The target is an N-acetyltransferase from Halobacteria.

Target sequence: MTDSPPSERTTEPTGSIRDADPEDCPALLAIGTALDRQNPELLSVLGGGAGTVLVSEGPDGPAGYLAAVPCGEVVHVAEVAVAPDRRREGRATDLLVTLARRTDADRIRLAVAPDNGPALACYRSVGFSVVGRDDDYFEGEPALIVERSADPGGPDP

Starting minibinder: QFNRAWQEEFGSLDELAKFKERLEEKVKKIKKRPESKGKEHRIEMLEEIIKIVEEILRANGYKV

Here is the predicted structure of the unmutated complex.
Amino acid sequence: MTDSPPSERTTEPTGSIRDADPEDCPALLAIGTALDRQNPELLSVLGGGAGTVLVSEGPDGPAGYLAAVPCGEVVHVAEVAVAPDRRREGRATDLLVTLARRTDADRIRLAVAPDNGPALACYRSVGFSVVGRDDDYFEGEPALIVERSADPGGPDP
Amino acid sequence: QFNRAWQEEFGSLDELAKFKERLEEKVKKIKKRPESKGKEHRIEMLEEIIKIVEEILRANGYKV
């Protein structure tokens, strides 16, 4: 009965996370307009320099991205965004897990608004925990600093 | 080492240098604030981005 393939949305490559190409920039900038604090220059700086820009590939092109800055034993996620119509598909999770598998850093760290419940739930589901706070991180608004090990030593699910 | 295929996507080197200046001013402002764990995290990230921009500018012959 459930052998039918009508739920073929999963036939697309799951975990189709790839490095960004320069040709992705217009699409990634468009996705990033959903961020309150997008820095358009970051994509080319990190993608063309020593950073990391990962893309979550969707059926019609990029559906999300992550831009990360290596800083010694920590990799900082500067931006992570998923197109509004592509949320609830696990793309932010896939981006974060892929970064964790690829990075040479020991830990992954990022900042998130305390009232962003959906983002906090996502980060906790992939192993992040709160390690700090700044009451004036986002230009007068607070941020929680969340962190996880890049190479979790626990058993996989 | 800078990936030259990306050079065409970030505009002029003058614009990149202006981006660096904005980051430097942001770091100066953040450093004046009281200590917090979030402050340290933000400064670390911004200073590393500045270093990456400096390497790109230097690799392209831009006088920093």

Every structure here, and every effect on binding, comes from computation rather than experiment.

## Lysine 37 and two companions

What happens if the binder takes I30->L + K37->F + E48->A? Predicted binding stays about level, so the starting sequence remains the working design. In the binder's third helix, K37 meets only target G132, while the phenylalanine ring also reaches R109, V131 and I145. Binder position 48 trades target V69 for C71, and position 30 has no steady contact either way. Binder N3 loses its backbone hydrogen bond to target G48, so gains and losses may cancel.

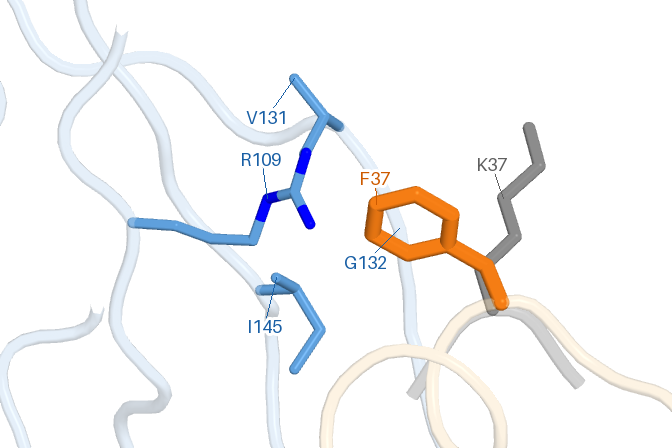
K37->F beside target R109, V131, G132 and I145, with the old side chain gray, the new one orange and the target's residues blue. Each close-up shows one of several predicted models, with close polar atoms joined by dashes; a bond that most other predictions lack is treated as absent in the text.

## Tryptophan 6 and two glutamates

How does W6->M + E8->Y + E15->D fare? This mutant is predicted to bind more weakly and is set aside. In the binder's first helix, W6 spreads over target A20, D21, P22, C25, S44, G47 and G48, and hydrogen-bonds to the G47 backbone. Methionine reaches only target V45, and the pose shifts. Binder Y8 finds target C25 and P26, while position 15 stays off the interface. Losing the indole ring is a likely cause, though these mutations are not separated here.

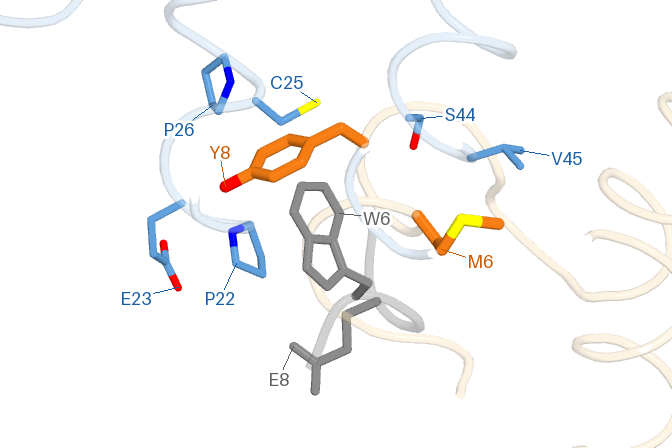
W6->M + E8->Y near target P22, C25, P26 and V45, with the old binder laid onto the new pose.

## The second and third helices

What about R22->M + M45->F + E48->D? Together they are predicted to diminish binding, and the working design stands. Binder R22 forms a salt bridge with target E41, which uncharged methionine cannot do. Binder F45 keeps methionine's neighbours, target V69, H76 and A78, while the shorter acid at 48 moves from target V69 to C71. Any of these could contribute.

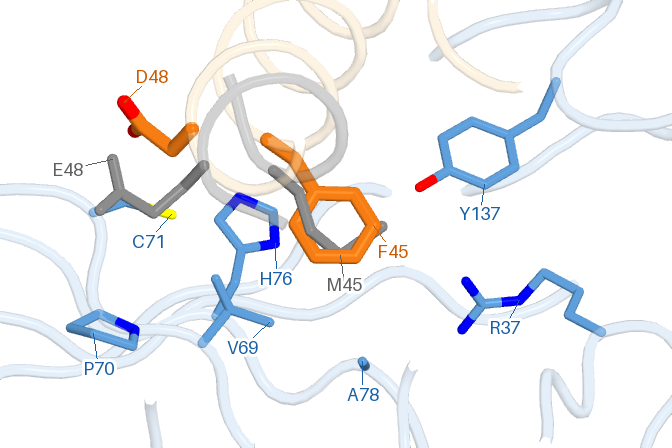
M45->F + E48->D among target V69, C71, H76 and A78.

## Charge at position 4

Does R4->D, a charge reversal in the first helix, matter? Predicted binding is essentially unchanged, and the mutation is not kept. Neither side chain touches the target steadily, which probably explains the indifference.

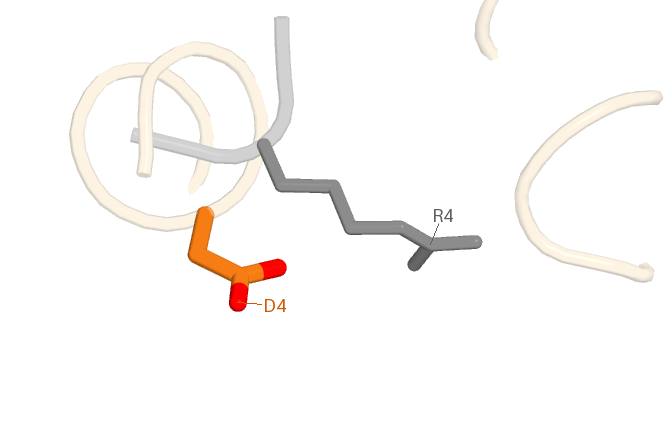
R4->D, with no target residue close enough to be drawn.

## Leucine at 45

Can M45->L make a difference? The mutant is predicted to bind about as well as the working design, which stays. Leucine still rests against target V69 and H76 but no longer reaches A78. A branched hydrophobic side chain appears to be an adequate substitute.

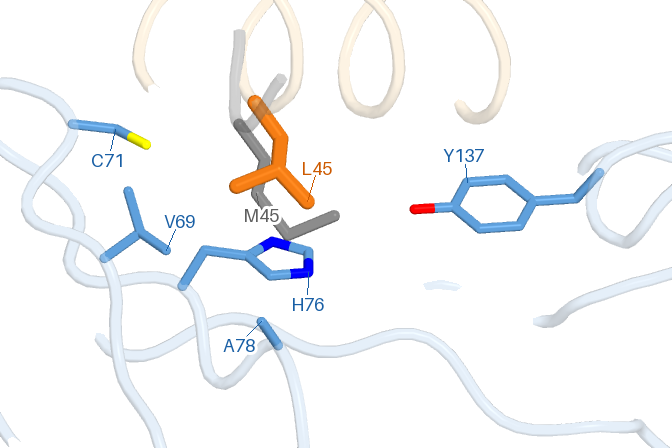
M45->L beside target V69, H76 and A78.

## Along the third helix

What follows from R42->V + E44->I + M45->W? There is little predicted change, so none is retained. Binder position 42 still touches target Y137 but loses the hydrogen bond to its backbone. Binder position 44 gives up a salt bridge with target R109 for contact with C71. Meanwhile, binder W45 lies against target H76 and A78 and hydrogen-bonds to H76 and Y137, perhaps making up for those losses.

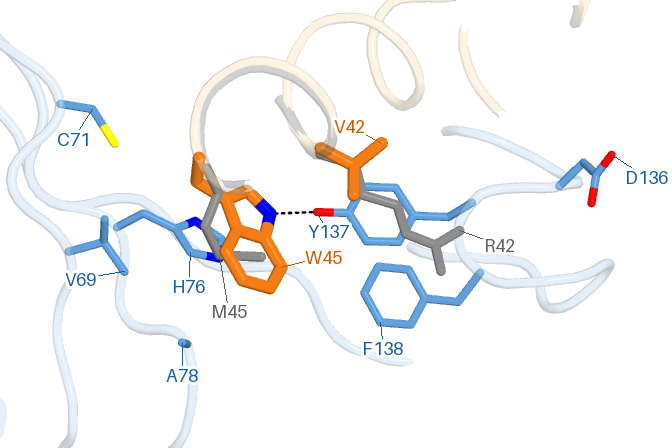
M45->W + R42->V near target H76, A78 and Y137.

## Glycine 11

What does G11->F do in the loop after the first helix? It leaves predicted binding much as it is and goes no further. Glycine has no steady contact, whereas phenylalanine meets target P40, E41 and S44. The contacts do not explain why this brings no benefit.

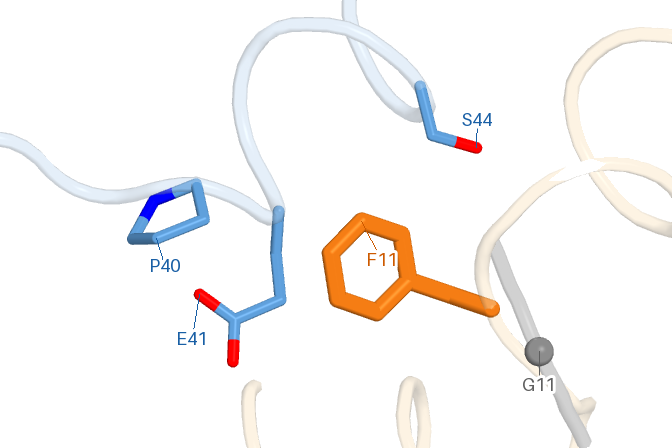
G11->F beside target P40, E41 and S44.

## Asparagine at 6

And W6->N, by itself? It is predicted to diminish binding, so the working design keeps its tryptophan. Asparagine only grazes target S44, giving up the broad contact and the hydrogen bond to target G47. As with methionine, the likely trouble is that a smaller side chain cannot cover this patch in this pose.

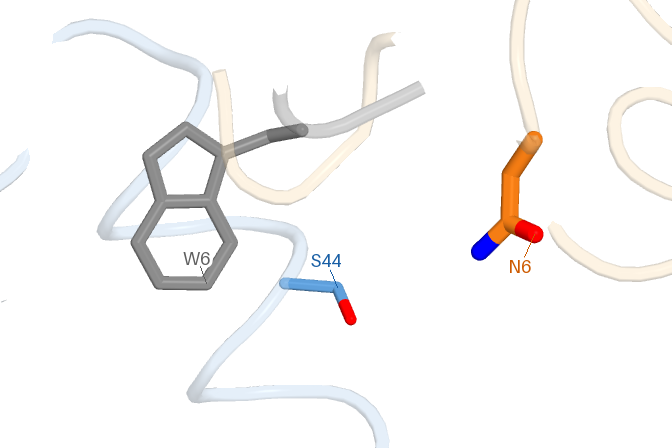
W6->N near target S44, with the old binder laid onto the new pose.

## Charge at position 9

How does the first helix respond to E9->R? Predicted binding hardly moves, and the working design is unchanged. Glutamate lies against target P22 and C25, while arginine hydrogen-bonds to the P22 backbone. Neither forms a salt bridge, so the sign of the charge seems unimportant.

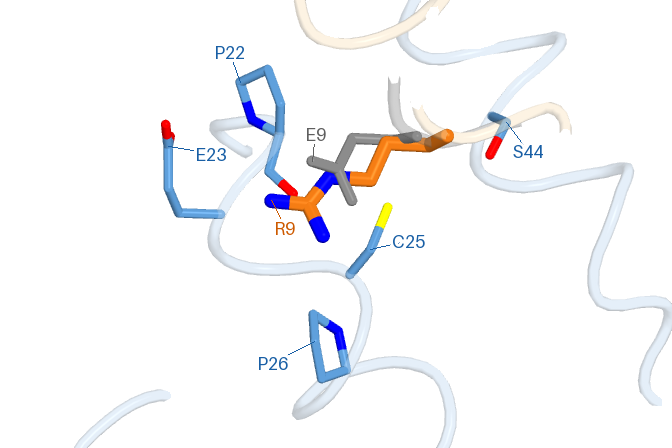
E9->R near target P22 and C25.

## Phenylalanine at 45

What does M45->F do alone? The mutant is predicted to bind more weakly and is dropped. The ring meets the same target residues as methionine, V69, H76 and A78, although binder I52 loses touch with target A50. The contacts give no clear reason, and bulk alone is an unlikely one, since tryptophan is tolerated alongside other mutations.

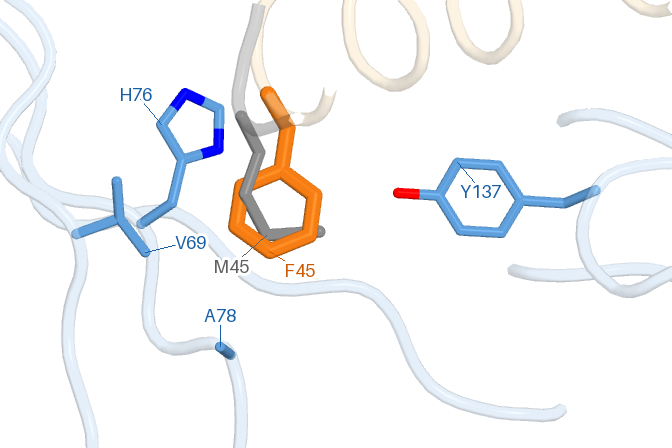
M45->F among target V69, H76, A78 and Y137.

## Positions 9, 33 and 45

Where does E9->D + R33->I + M45->A lead? It is predicted to diminish binding sharply and is discarded. No reliable pose emerges, so only the old contacts can guide us. Binder R33, in a loop, holds target D136 through a salt bridge and a backbone hydrogen bond, and isoleucine's side chain can supply neither. Alanine removes most of the bulk resting on target V69, H76 and A78, and aspartate shortens the reach toward target P22 and C25. These losses may add up.

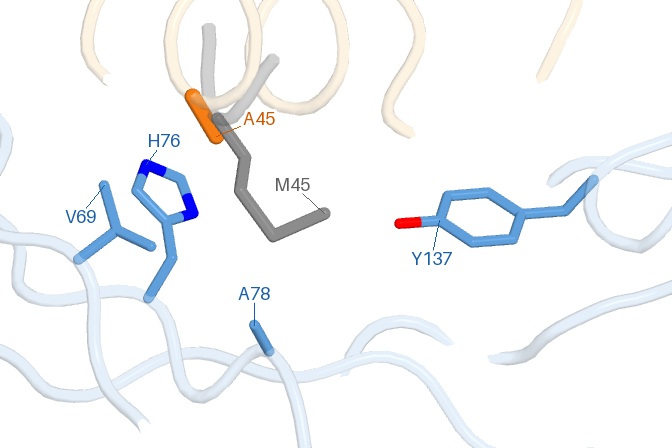
M45->A near target V69, H76 and A78, with the mutant laid onto the earlier design's pose.

## Isoleucine 52

What comes of I52->F, farther along the third helix? The binder is predicted to bind more weakly, so isoleucine stays. Both side chains touch target V45 and A50. The contacts leave the loss unexplained, though a rigid ring may fit this spot less well.

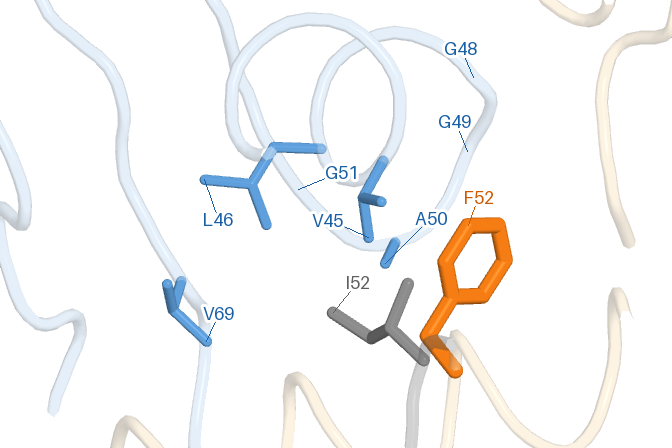
I52->F beside target V45 and A50.

## Positions 33, 44 and 45

How about R33->F + E44->S + M45->E? This mutant is predicted to bind far more weakly and is not kept. Its placement is uncertain, but it lacks the binder charges that pair with target D136 and R109. It also puts an acid where methionine meets nonpolar target V69 and A78, and burying a charge is generally costly. No single mutation can be blamed.

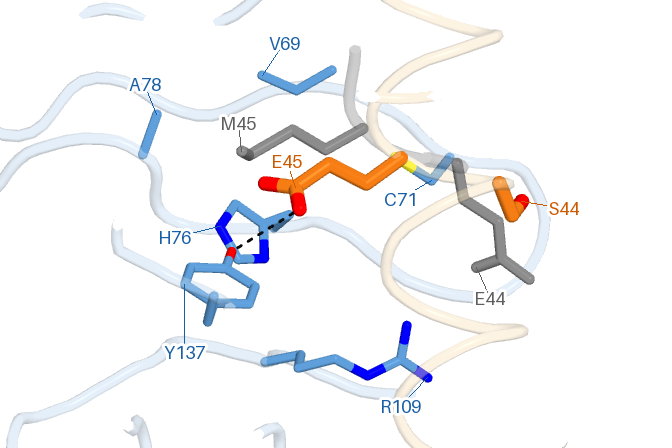
M45->E + E44->S near target V69, H76, A78 and R109.

## Positions 2, 33 and 48

What is the effect of F2->M + R33->E + E48->F? The set is predicted to diminish binding greatly, leaving the working design in place. No dependable pose is found. Glutamate at binder position 33 could repel target D136, while the other mutations alter side chains touching target G48 and V69. Every mutant lacking R33 fares badly, which suggests that it matters, but it is never changed alone.

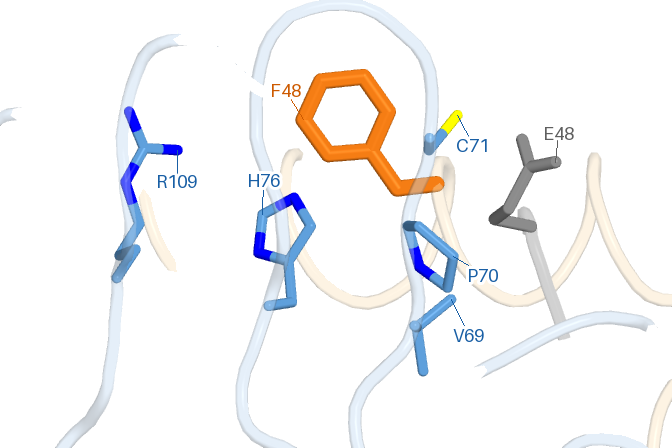
E48->F near target V69, P70 and C71.

## Three shorter side chains

What happens with E9->D + R22->A + E48->D? Binding is predicted to be much weaker, and this set is also left behind. The model offers no trustworthy placement. Alanine cannot keep the salt bridge to target E41, and the aspartates have less reach toward target P22, C25 and V69. The earlier mutant that changed binder R22 and E48 together also suffers, so their roles remain entangled.

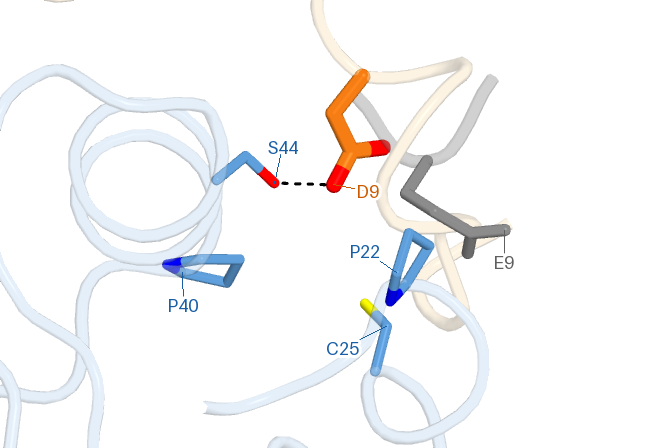
E9->D near target P22, C25, P40 and S44.

## Positions 4, 9 and 42

How does R4->D + E9->V + R42->H turn out? It is predicted to boost binding and becomes the working design. Binder position 9 leaves target P22 and C25, and its compact, nonpolar valine settles against P40, E41 and S44. Binder W6 gains a backbone hydrogen bond with target S44. Binder H42 keeps contact with target Y137 without arginine's hydrogen bond, and binder D4 only brushes target P22. R4->D is neutral alone, so a reseated first helix around valine is a plausible but unproven explanation.

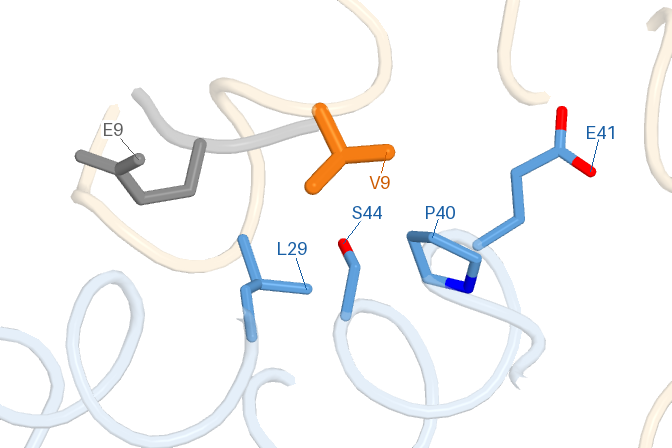
E9->V beside target L29, P40, E41 and S44, with the old binder laid onto the new pose.

## Tyrosine at 8

What does E8->Y do on this background? The mutant is predicted to bind more tightly and takes over as the working design. Glutamate has no steady contact, but tyrosine lies against target C25 and P26, whose nonpolar surfaces should suit a ring. Binder A5 also meets target C25 and S44, while binder W6 withdraws from target A20, D21 and P22. The same tyrosine appears earlier with W6->M, where that mutation or the different background may mask its benefit.

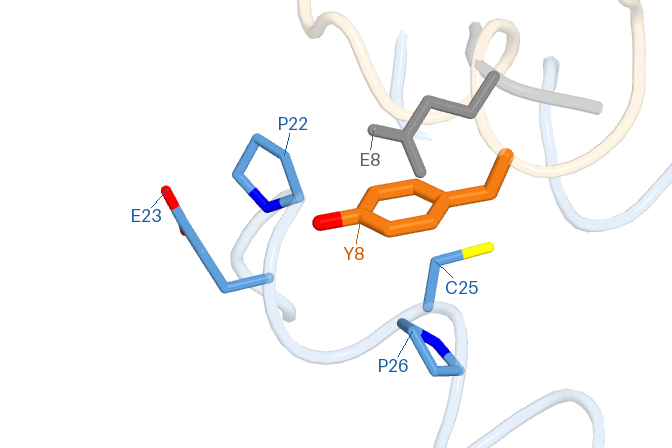
E8->Y beside target C25 and P26.

## Positions 37, 41 and 49

What does the third helix make of K37->F + H41->S + I49->V? The combination is predicted to boost binding and is carried forward. Binder K37 by now only skims target V131, whereas phenylalanine lies across R109, V131 and I145. Serine keeps histidine's hydrogen bond to target R109 with less bulk, and valine keeps isoleucine's contacts with target L42 and V69. Binder E44 gains a hydrogen bond to target H76. The smaller residues may let the ring settle, but K37->F also occurs in a neutral mutant, so the credit belongs to the set.

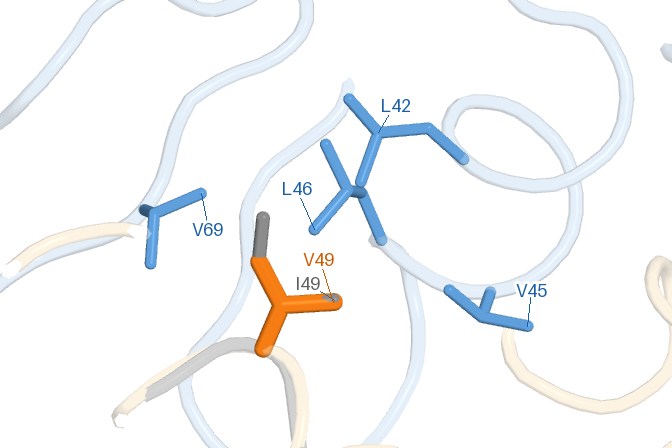
I49->V beside target L42, V45, L46 and V69.

## What the target wants

The best design overall carries R4->D + E8->Y + E9->V + K37->F + H41->S + R42->H + I49->V. It is predicted to bind far more tightly than the start, with a confidently modelled interface.

Final sequence: QFNDAWQYVFGSLDELAKFKERLEEKVKKIKKRPESFGKESHIEMLEEVIKIVEEILRANGYKV

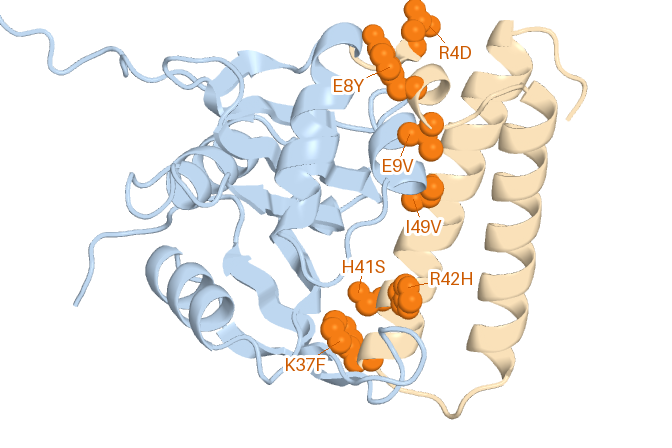
The whole final complex, with the target pale blue, the binder pale orange and the side chains that differ from the start as orange spheres.

Near the binder's N-terminus, the predictions favor aromatic and nonpolar side chains. Y8 against target C25 and P26 is the only gain traced to a single mutation, and V9 sits against target L29, P40, E41 and S44. Binder F2 ends up covering much of the patch that W6 first occupies, including target A20, D21 and G47. Replacements for W6 fare poorly, though they are tried only in the starting design.

Along the binder's third helix, the predictions favor methionine or leucine at 45, by target V69 and H76, and branched aliphatic residues at 49 and 52. They also favor F37 over target V131 and I145, in company with the small S41 and V49.

Around these patches, the favored design pairs binder R22 with target E41, binder K26 with target E139, and binder E44 with target R109, while binder R33 hydrogen-bonds to the backbone of target D136. None of these is tested alone, and the pairing at 44 can be lost in one mutant without a net predicted cost.

The predictions argue against shrinking binder W6 and against phenylalanine at 45 or 52. Less certainly, since the mutations come in groups, they disfavor removing R22 or R33, aspartate at 9 or 48, and alanine or glutamate at 45.